Researcher: The target is a DUF2087 domain-containing protein from Mycoplasmatota: MMKFDISEIDKEEAVKRYVESISPLKLKVFPKKEKQKVILLQLIIQLFDQKMKYNESEINDILKPVYNDYVIIRRYLVDYKFLGRLDNGKLYWVEDRKEI

The starting nanobody, numbered sequentially along its chain, is: QVQLVESGGGSVQAGGSLRLSCAASGYTNSIRVMGWFRQAPGKEREGVAALIRFVGLAYYADSVKGRFTVSLDNAKNTVYLQMNSLKPEDTALYYCAAMIVMKDGLLDPKNYDYWGQGTQVTVSA

Co-folded model of the target and the binder:
Amino acid sequence: MMKFDISEIDKEEAVKRYVESISPLKLKVFPKKEKQKVILLQLIIQLFDQKMKYNESEINDILKPVYNDYVIIRRYLVDYKFLGRLDNGKLYWVEDRKEI
Amino acid sequence: QVQLVESGGGSVQAGGSLRLSCAASGYTNSIRVMGWFRQAPGKEREGVAALIRFVGLAYYADSVKGRFTVSLDNAKNTVYLQMNSLKPEDTALYYCAAMIVMKDGLLDPKNYDYWGQGTQVTVSA
């Protein structure tokens, strides 16, 4: 897992390039570069309550307004360890991420 | 648990300026959005400004846009509201608030989880 040095300028540029609106959160397009992906996923995870558990339908309902291909967003949130889940996909939670 | 303490309120003549501060303490890493709200006597609480902490982006009510600026000092866990070109209709009790889950409606008080006690701003004609 790559660790990035993300500056405030990096965040501003990512929002300008990839975000259509901030409230409600909507993306224009999802980035292909790893640093930009991490910035957007850090923004998207803020839509989730750190103390709640979710089923997959609840995750999807939160992500659908954000991006048309919300399934790939959900996959990235899990793969980049912003969300945890059971192997059977019946339960999701926000991960208490540690810096690597 | 998050505590918010406002300061910087006071009396000023129309056209004047004030800077409000809101110091956050406790579990501040949970804070996603910092908001400023105000309530005049006999009126409902209304959103003034909000700042999305992660990206440093600000959103303003139309009535204050161009006159008020919200900013954040992450090192001090303190958000500021710079209020310029003040008008008598800006007179109100001003509240700082924190949102721990980013929701639509950055200026909707129902979306905010923690509130300060308020600081009075009085603008005389």

Modeller: All structures and binding changes here are computed predictions, not laboratory measurements.

Researcher: The first design combines I52K, L57R and D104S. Binder I52 rests against target I22, L57 grazes target V15 and I22, and D104 lies against target P24. Is predicted binding better, worse or the same?

Modeller: Far worse, so the starting nanobody remains our reference. The variant cannot be placed reliably on the target. Positive charges beside a nonpolar patch may be unfavorable, but no single change can be blamed.

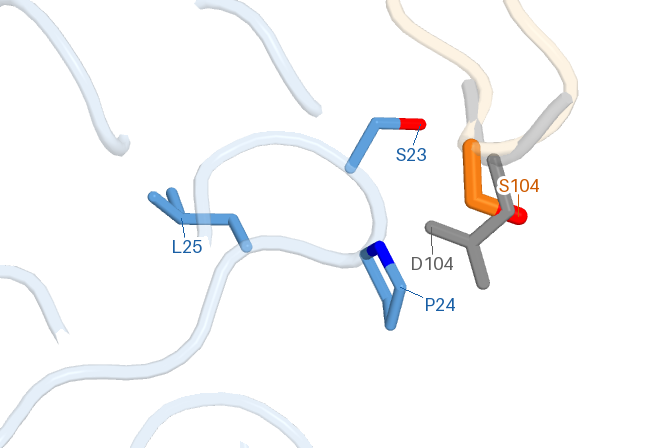
D104S is overlaid on the earlier pose near target S23, P24 and L25, with the old side chain gray, the new one orange and target residues blue. These views use one predicted model apiece and draw its polar contacts as dashes; only those that persist from model to model count as bonds in the text.

Researcher: Judge G105E, in CDR3, where the glycine's backbone hydrogen-bonds to target S23. Does predicted binding drop?

Modeller: Yes, it drops. The glutamate only brushes target S23, which bonds to the backbone of binder D104 instead. The loop may need glycine's flexibility or small size here.

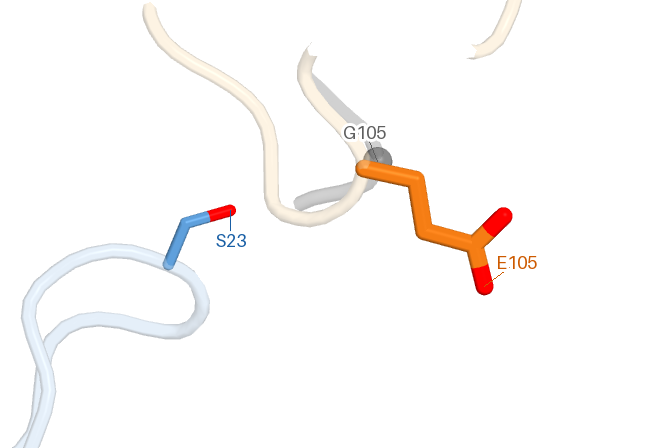
G105E is shown beside target S23.

Researcher: D104L alone replaces the aspartate lying against target P24. Would I regret ordering it?

Modeller: Probably; predicted binding gets far worse, and no dependable binding arrangement emerges. Leucine is similar in size, which suggests that the aspartate's charge or polarity matters.

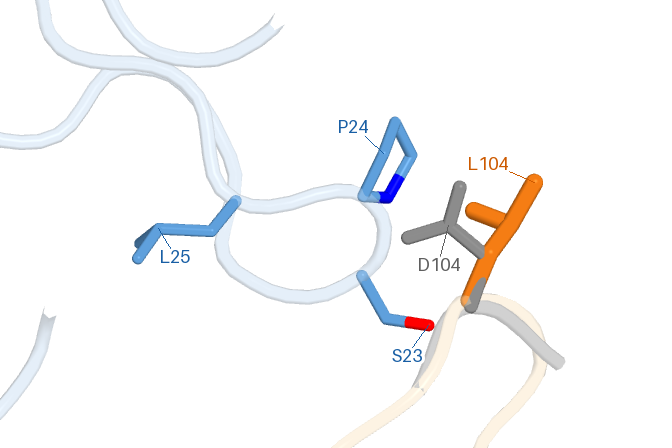
D104L is shown with target S23, P24 and L25.

Researcher: Binder G56, in CDR2, has no consistent target contact. Does G56R compromise binding relative to the reference?

Modeller: No, it's a predicted improvement, and G56R joins the reference. The arginine lies against target E8 and forms a salt bridge with it. The gain probably comes from giving that acidic side chain an oppositely charged partner.

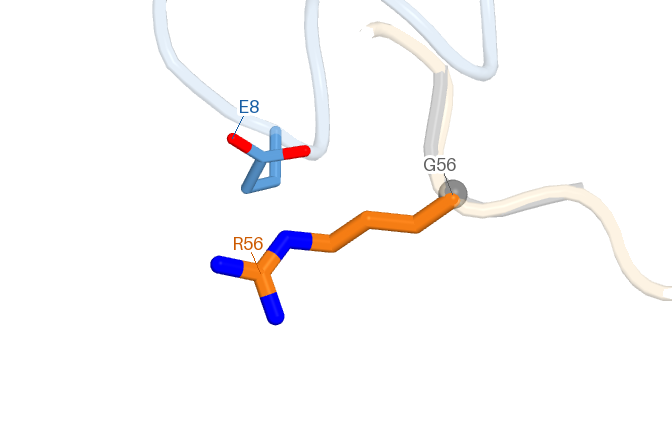
G56R is shown beside target E8.

Researcher: Take F54S, Y59F and L106Y together. Binder F54 touches target K11, Q42 and L43, with a backbone hydrogen bond to that lysine. Binder Y59 meets target I22, and L106 meets target S23. Better, worse or the same?

Modeller: Far worse in the prediction, with no trustworthy placement from which to read contacts. Serine would remove most of the nonpolar surface at position 54, a plausible cause that this design doesn't isolate.

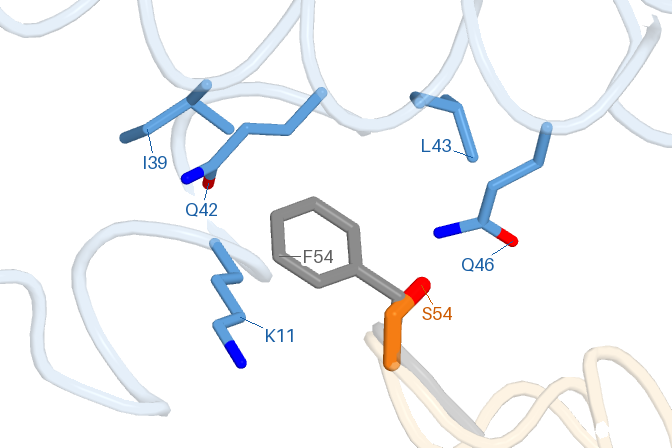
F54S is overlaid on the earlier pose near target K11, Q42 and L43.

Researcher: Judge S30G, R32K and V101L. In CDR1, S30 skims target Q50 and R32 leans on target Q46, while CDR3's V101 sits against target L47, F48 and D49. Does binding drop?

Modeller: Yes, it is predicted to drop sharply. Binder G30 has no stable contact, K32 keeps target Q46, and L101 loses target L47. Binder M102 also loses target L47 and its backbone hydrogen bond to target Q46, so a displaced CDR3 may be responsible.

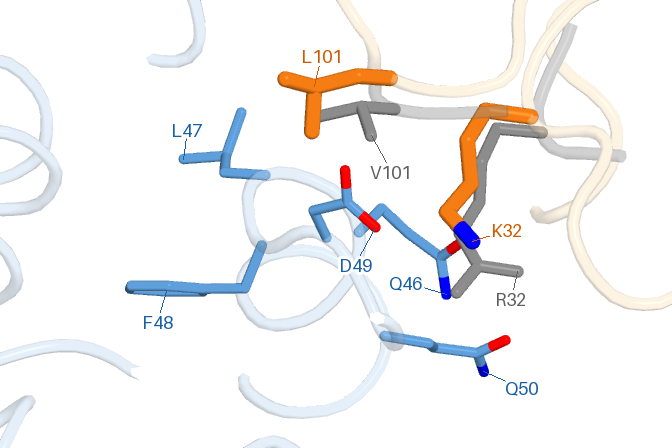
V101L and R32K are shown with target Q46, L47, F48 and D49.

Researcher: Would I regret ordering V101L with K103Y and D104E? The valine touches target L47, F48 and D49, the lysine grazes target S23, and the aspartate meets target P24.

Modeller: Probably; modelled binding gets far worse. The new residues keep those contacts, and binder R32 gains a hydrogen bond to the backbone of target Q46. However, binder Y59 loses target I22 and binder M102 loses target L47. Looser nonpolar packing might outweigh the added bond.

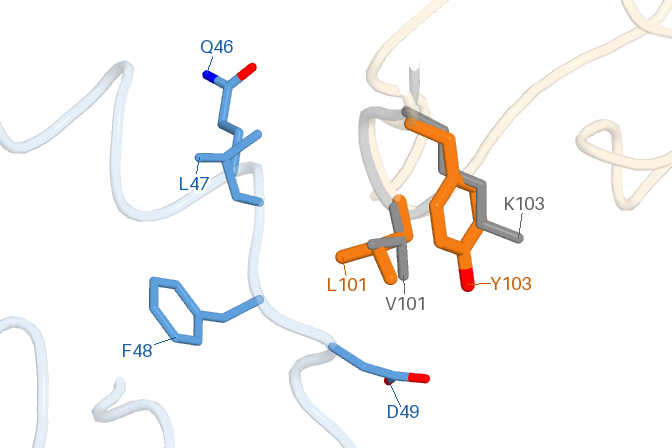
V101L and K103Y are shown with target Q46, L47, F48 and D49.

Researcher: Does D104W, replacing the aspartate next to target P24, compromise binding?

Modeller: Yes, severely, according to the prediction. Yet the tryptophan reaches target P24, L25, L47, P65 and V66, binder R32 gains hydrogen bonds to target Q46, and binder V55 meets target L43. These contacts don't explain the result. Together with D104L, it suggests that nonpolar bulk cannot replace the aspartate.

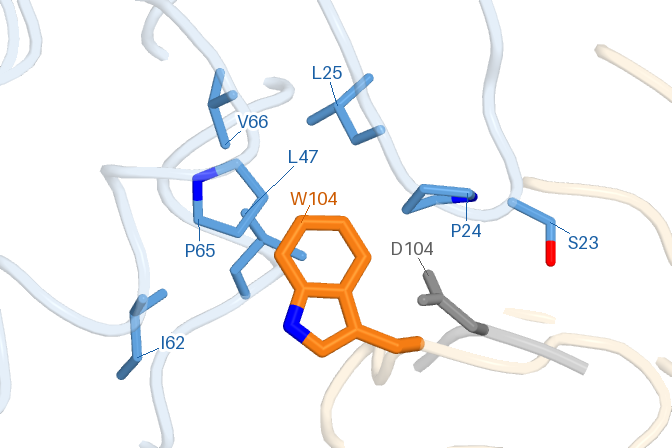
D104W is shown with target P24, L25, L47, P65 and V66.

Researcher: Binder M102 rests against target Q46 and L47, and its backbone hydrogen-bonds to that glutamine's backbone. Is M102L better, worse or the same?

Modeller: Better by prediction, so the reference now carries G56R and M102L. Leucine keeps those interactions, and binder D104 gains a hydrogen bond to target S23. A less flexible nonpolar side chain may seat the loop more favorably.

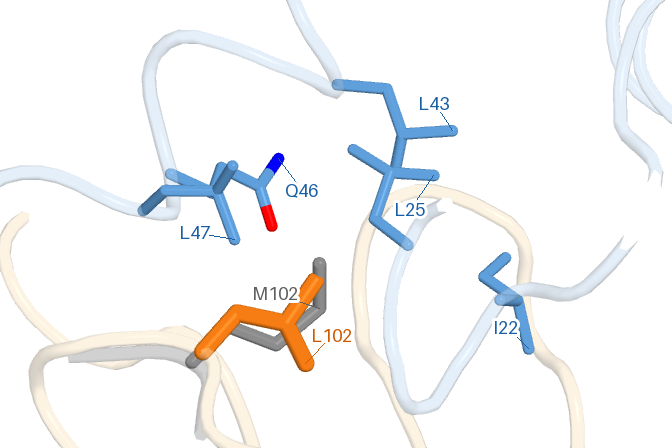
M102L is shown among target I22, L43, Q46 and L47.

Researcher: Judge I52V, F54L and L102N. The isoleucine touches target I22, the phenylalanine target K11, Q42 and L43, and the leucine target Q46 and L47. Does predicted binding drop?

Modeller: Yes, it drops. Binder V52 keeps its contact, L54 trades packing against target K11 for Q46, and N102 loses target L47. The backbone hydrogen bonds survive. Polar asparagine may be a poor neighbor for target L47, though the other changes could contribute.

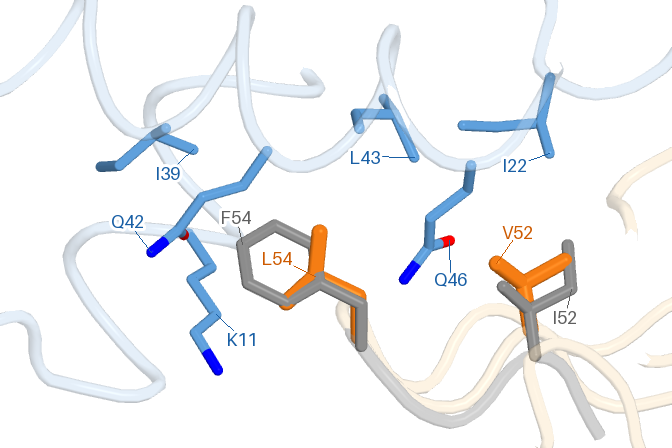
F54L and I52V are shown with target K11, I22, Q42, L43 and Q46.

Researcher: Binder N29 only just reaches target Q50. Is N29S something I'd regret ordering?

Modeller: Not really; predicted binding is about unchanged, and the reference keeps N29. Serine makes no lasting contact, while binder Y27 gains a hydrogen bond to target Q50. Position 29 seems peripheral.

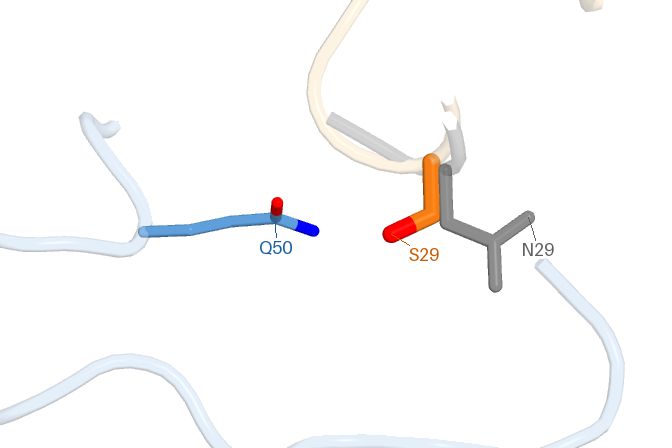
N29S is shown near target Q50.

Researcher: Binder Y59 lies against target I22. Does Y59W compromise binding?

Modeller: No, it roughly matches the reference in the prediction, and isn't carried forward. Tryptophan touches the same isoleucine, so the larger ring apparently adds little.

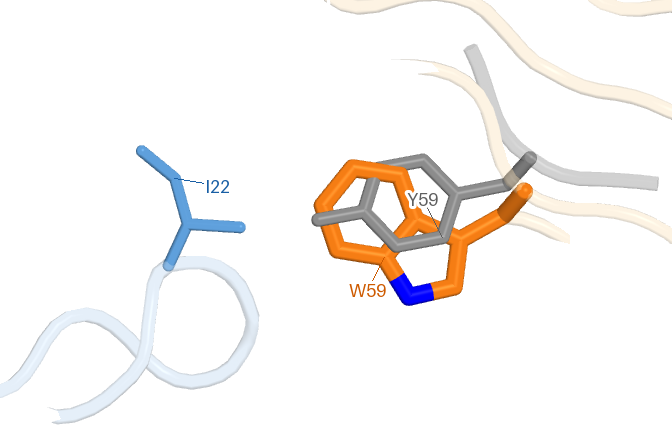
Y59W is shown beside target I22.

Researcher: Binder I52 also contacts target I22. Is I52L better, worse or the same?

Modeller: About the same, as computed, so I52 stays. Leucine preserves the contact, suggesting that this spot tolerates either branching pattern in a nonpolar side chain.

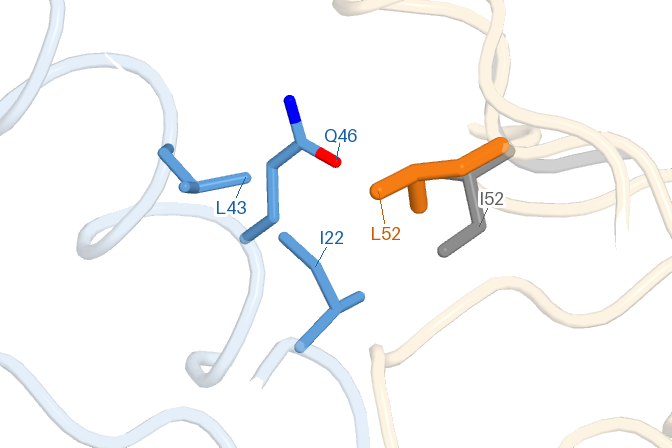
I52L is shown with target I22, L43 and Q46.

Researcher: Judge F54M, L57F and L106Q. In the reference, F54 meets target K11, Q42 and L43, L57 rests on target I22, and L106 on target S23. Does binding drop?

Modeller: No, it is predicted to hold about steady, and the reference stands. Binder M54 keeps the old interactions and adds target I39 and Q46, F57 adds target V15, and Q106 hydrogen-bonds to target S23. Methionine seems a workable nonpolar substitute in this combination, but the extra contacts bring no clear gain.

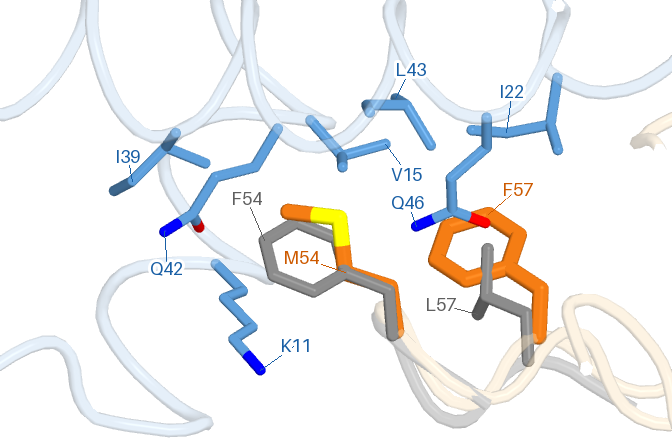
F54M and L57F are shown with target K11, V15, I22, I39, Q42 and L43.

Researcher: Would I regret R32S, I100W and L102I? The arginine contacts target Q46, the isoleucine skims target F48 and D49, and the leucine meets target Q46 and L47.

Modeller: Probably; predicted binding gets worse. Binder S32 hydrogen-bonds to target Q46, W100 brushes target Q46 and K51, and I102 retains leucine's interactions. Binder Y59 and L106 gain contacts, but D104 loses its hydrogen bond to target S23. That loss may matter, though it can't be assigned to one change.

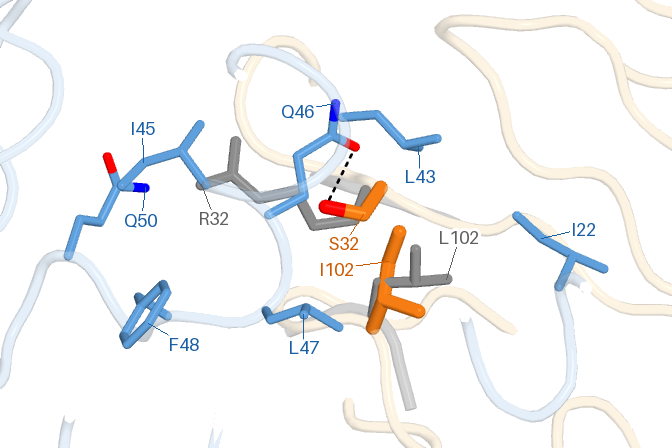
L102I and R32S are shown with target L43, Q46, L47 and F48.

Researcher: V101A shortens the side chain lying against target L47, F48 and D49. Does it compromise binding?

Modeller: No, predicted binding about matches the reference, which keeps valine. Alanine loses target L47 but holds the other two. Binder R32 gains a hydrogen bond to the backbone of target F48, and binder F54 reaches target Q46, perhaps compensating.

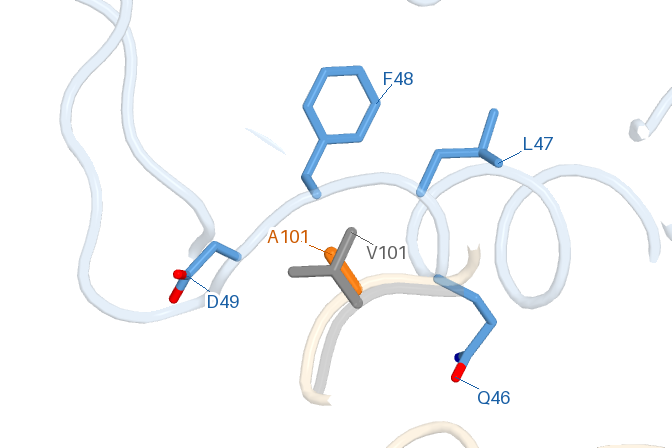
V101A is shown with target Q46, L47, F48 and D49.

Researcher: Consider R32L, F54L and Y59H. The arginine leans on target Q46, the phenylalanine on target K11, Q42 and L43, and the tyrosine on target I22. Better, worse or the same?

Modeller: Far worse, as predicted binding goes. The placement is too uncertain for contacts to explain why. Disturbing CDR1 and CDR2 together may remove too much support.

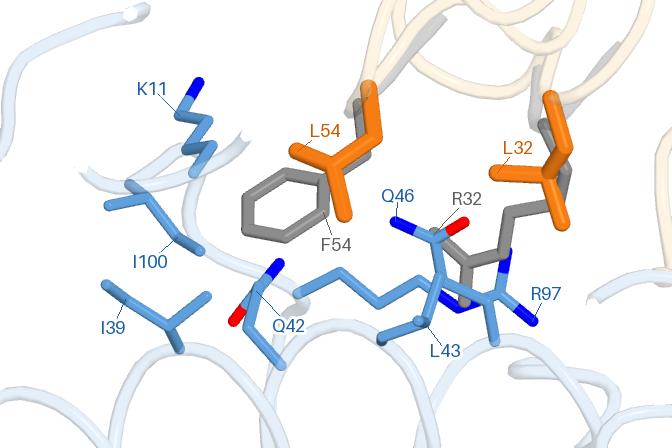
F54L and R32L are shown with target K11, Q42, L43 and Q46.

Researcher: Judge L57I, I100T and L106P. Binder L57 sits against target I22, I100 grazes target F48 and D49, and L106 meets target S23. Does predicted binding drop?

Modeller: No, it climbs, and all three changes enter the reference. Binder I57 and P106 keep their partners, while T100 has no persistent contact. Binder R56 loses its packing against target E8 but keeps the salt bridge. The contacts don't explain the gain. Proline might stiffen CDR3 usefully, but its effect isn't isolated.

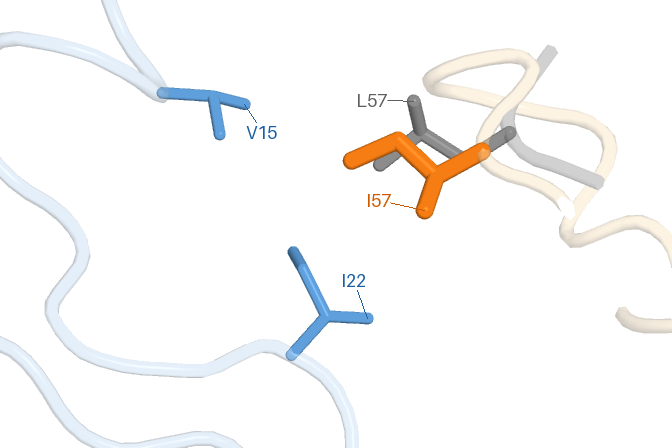
L57I is shown with target V15 and I22.

Researcher: Binder L102 contacts target Q46 and L47 and shares a backbone hydrogen bond with that glutamine. Does L102F compromise binding?

Modeller: Yes, it is predicted to. Phenylalanine keeps those interactions and also reaches target I22 and S23, but binder I52 loses target I22 and binder V101 loses target L47. The ring probably crowds its neighbors.

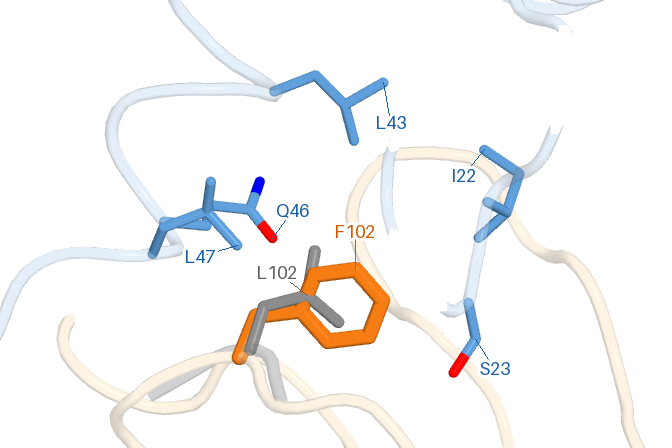
L102F is shown among target I22, S23, Q46 and L47.

Researcher: Which design is best overall?

Modeller: The one carrying G56R, L57I, I100T, M102L and L106P. It has a confidently modelled interface and is predicted to bind far better than the start: QVQLVESGGGSVQAGGSLRLSCAASGYTNSIRVMGWFRQAPGKEREGVAALIRFVRIAYYADSVKGRFTVSLDNAKNTVYLQMNSLKPEDTALYYCAAMTVLKDGPLDPKNYDYWGQGTQVTVSA

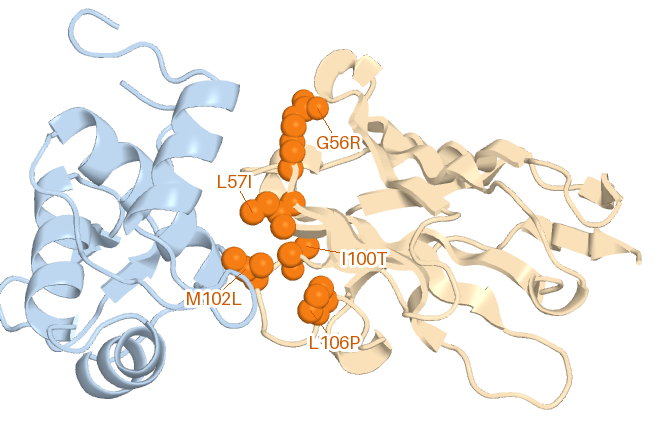
The whole complex is shown with the target pale blue, the binder pale orange and side chains that differ from the start as orange spheres.

Researcher: What does this target want from a binder?

Modeller: In CDR2, the predictions favor a nonpolar surface with a positive charge beside it. Binder I52 and I57 cover target I22, V55 meets target V15, and F54 lies against target K11, I39, Q42 and L43. Leucine is tolerated at 52, as is methionine at 54 in one combination. Arginine at 56 pairs with target E8 and helps on its own.

In CDR3, they favor a small nonpolar residue at 101, against target F48 and D49, and leucine at 102, touching target L47 and bonding backbone to backbone with target Q46. Binder R32, from CDR1, leans on that same glutamine. Aspartate at 104 and glycine at 105 hydrogen-bond to target S23. Proline at 106 is supported only together with L57I and I100T.

The predictions argue against replacing binder D104, especially with a nonpolar residue, and against glutamate at 105 or phenylalanine at 102. Positive charges at 52 and 57, serine or leucine at 54, leucine at 101, asparagine or isoleucine at 102, and replacements of R32 are suspect too, although they appear only in combinations. Extra contacts alone are a poor guide to predicted binding here, particularly when a larger side chain costs its neighbors theirs.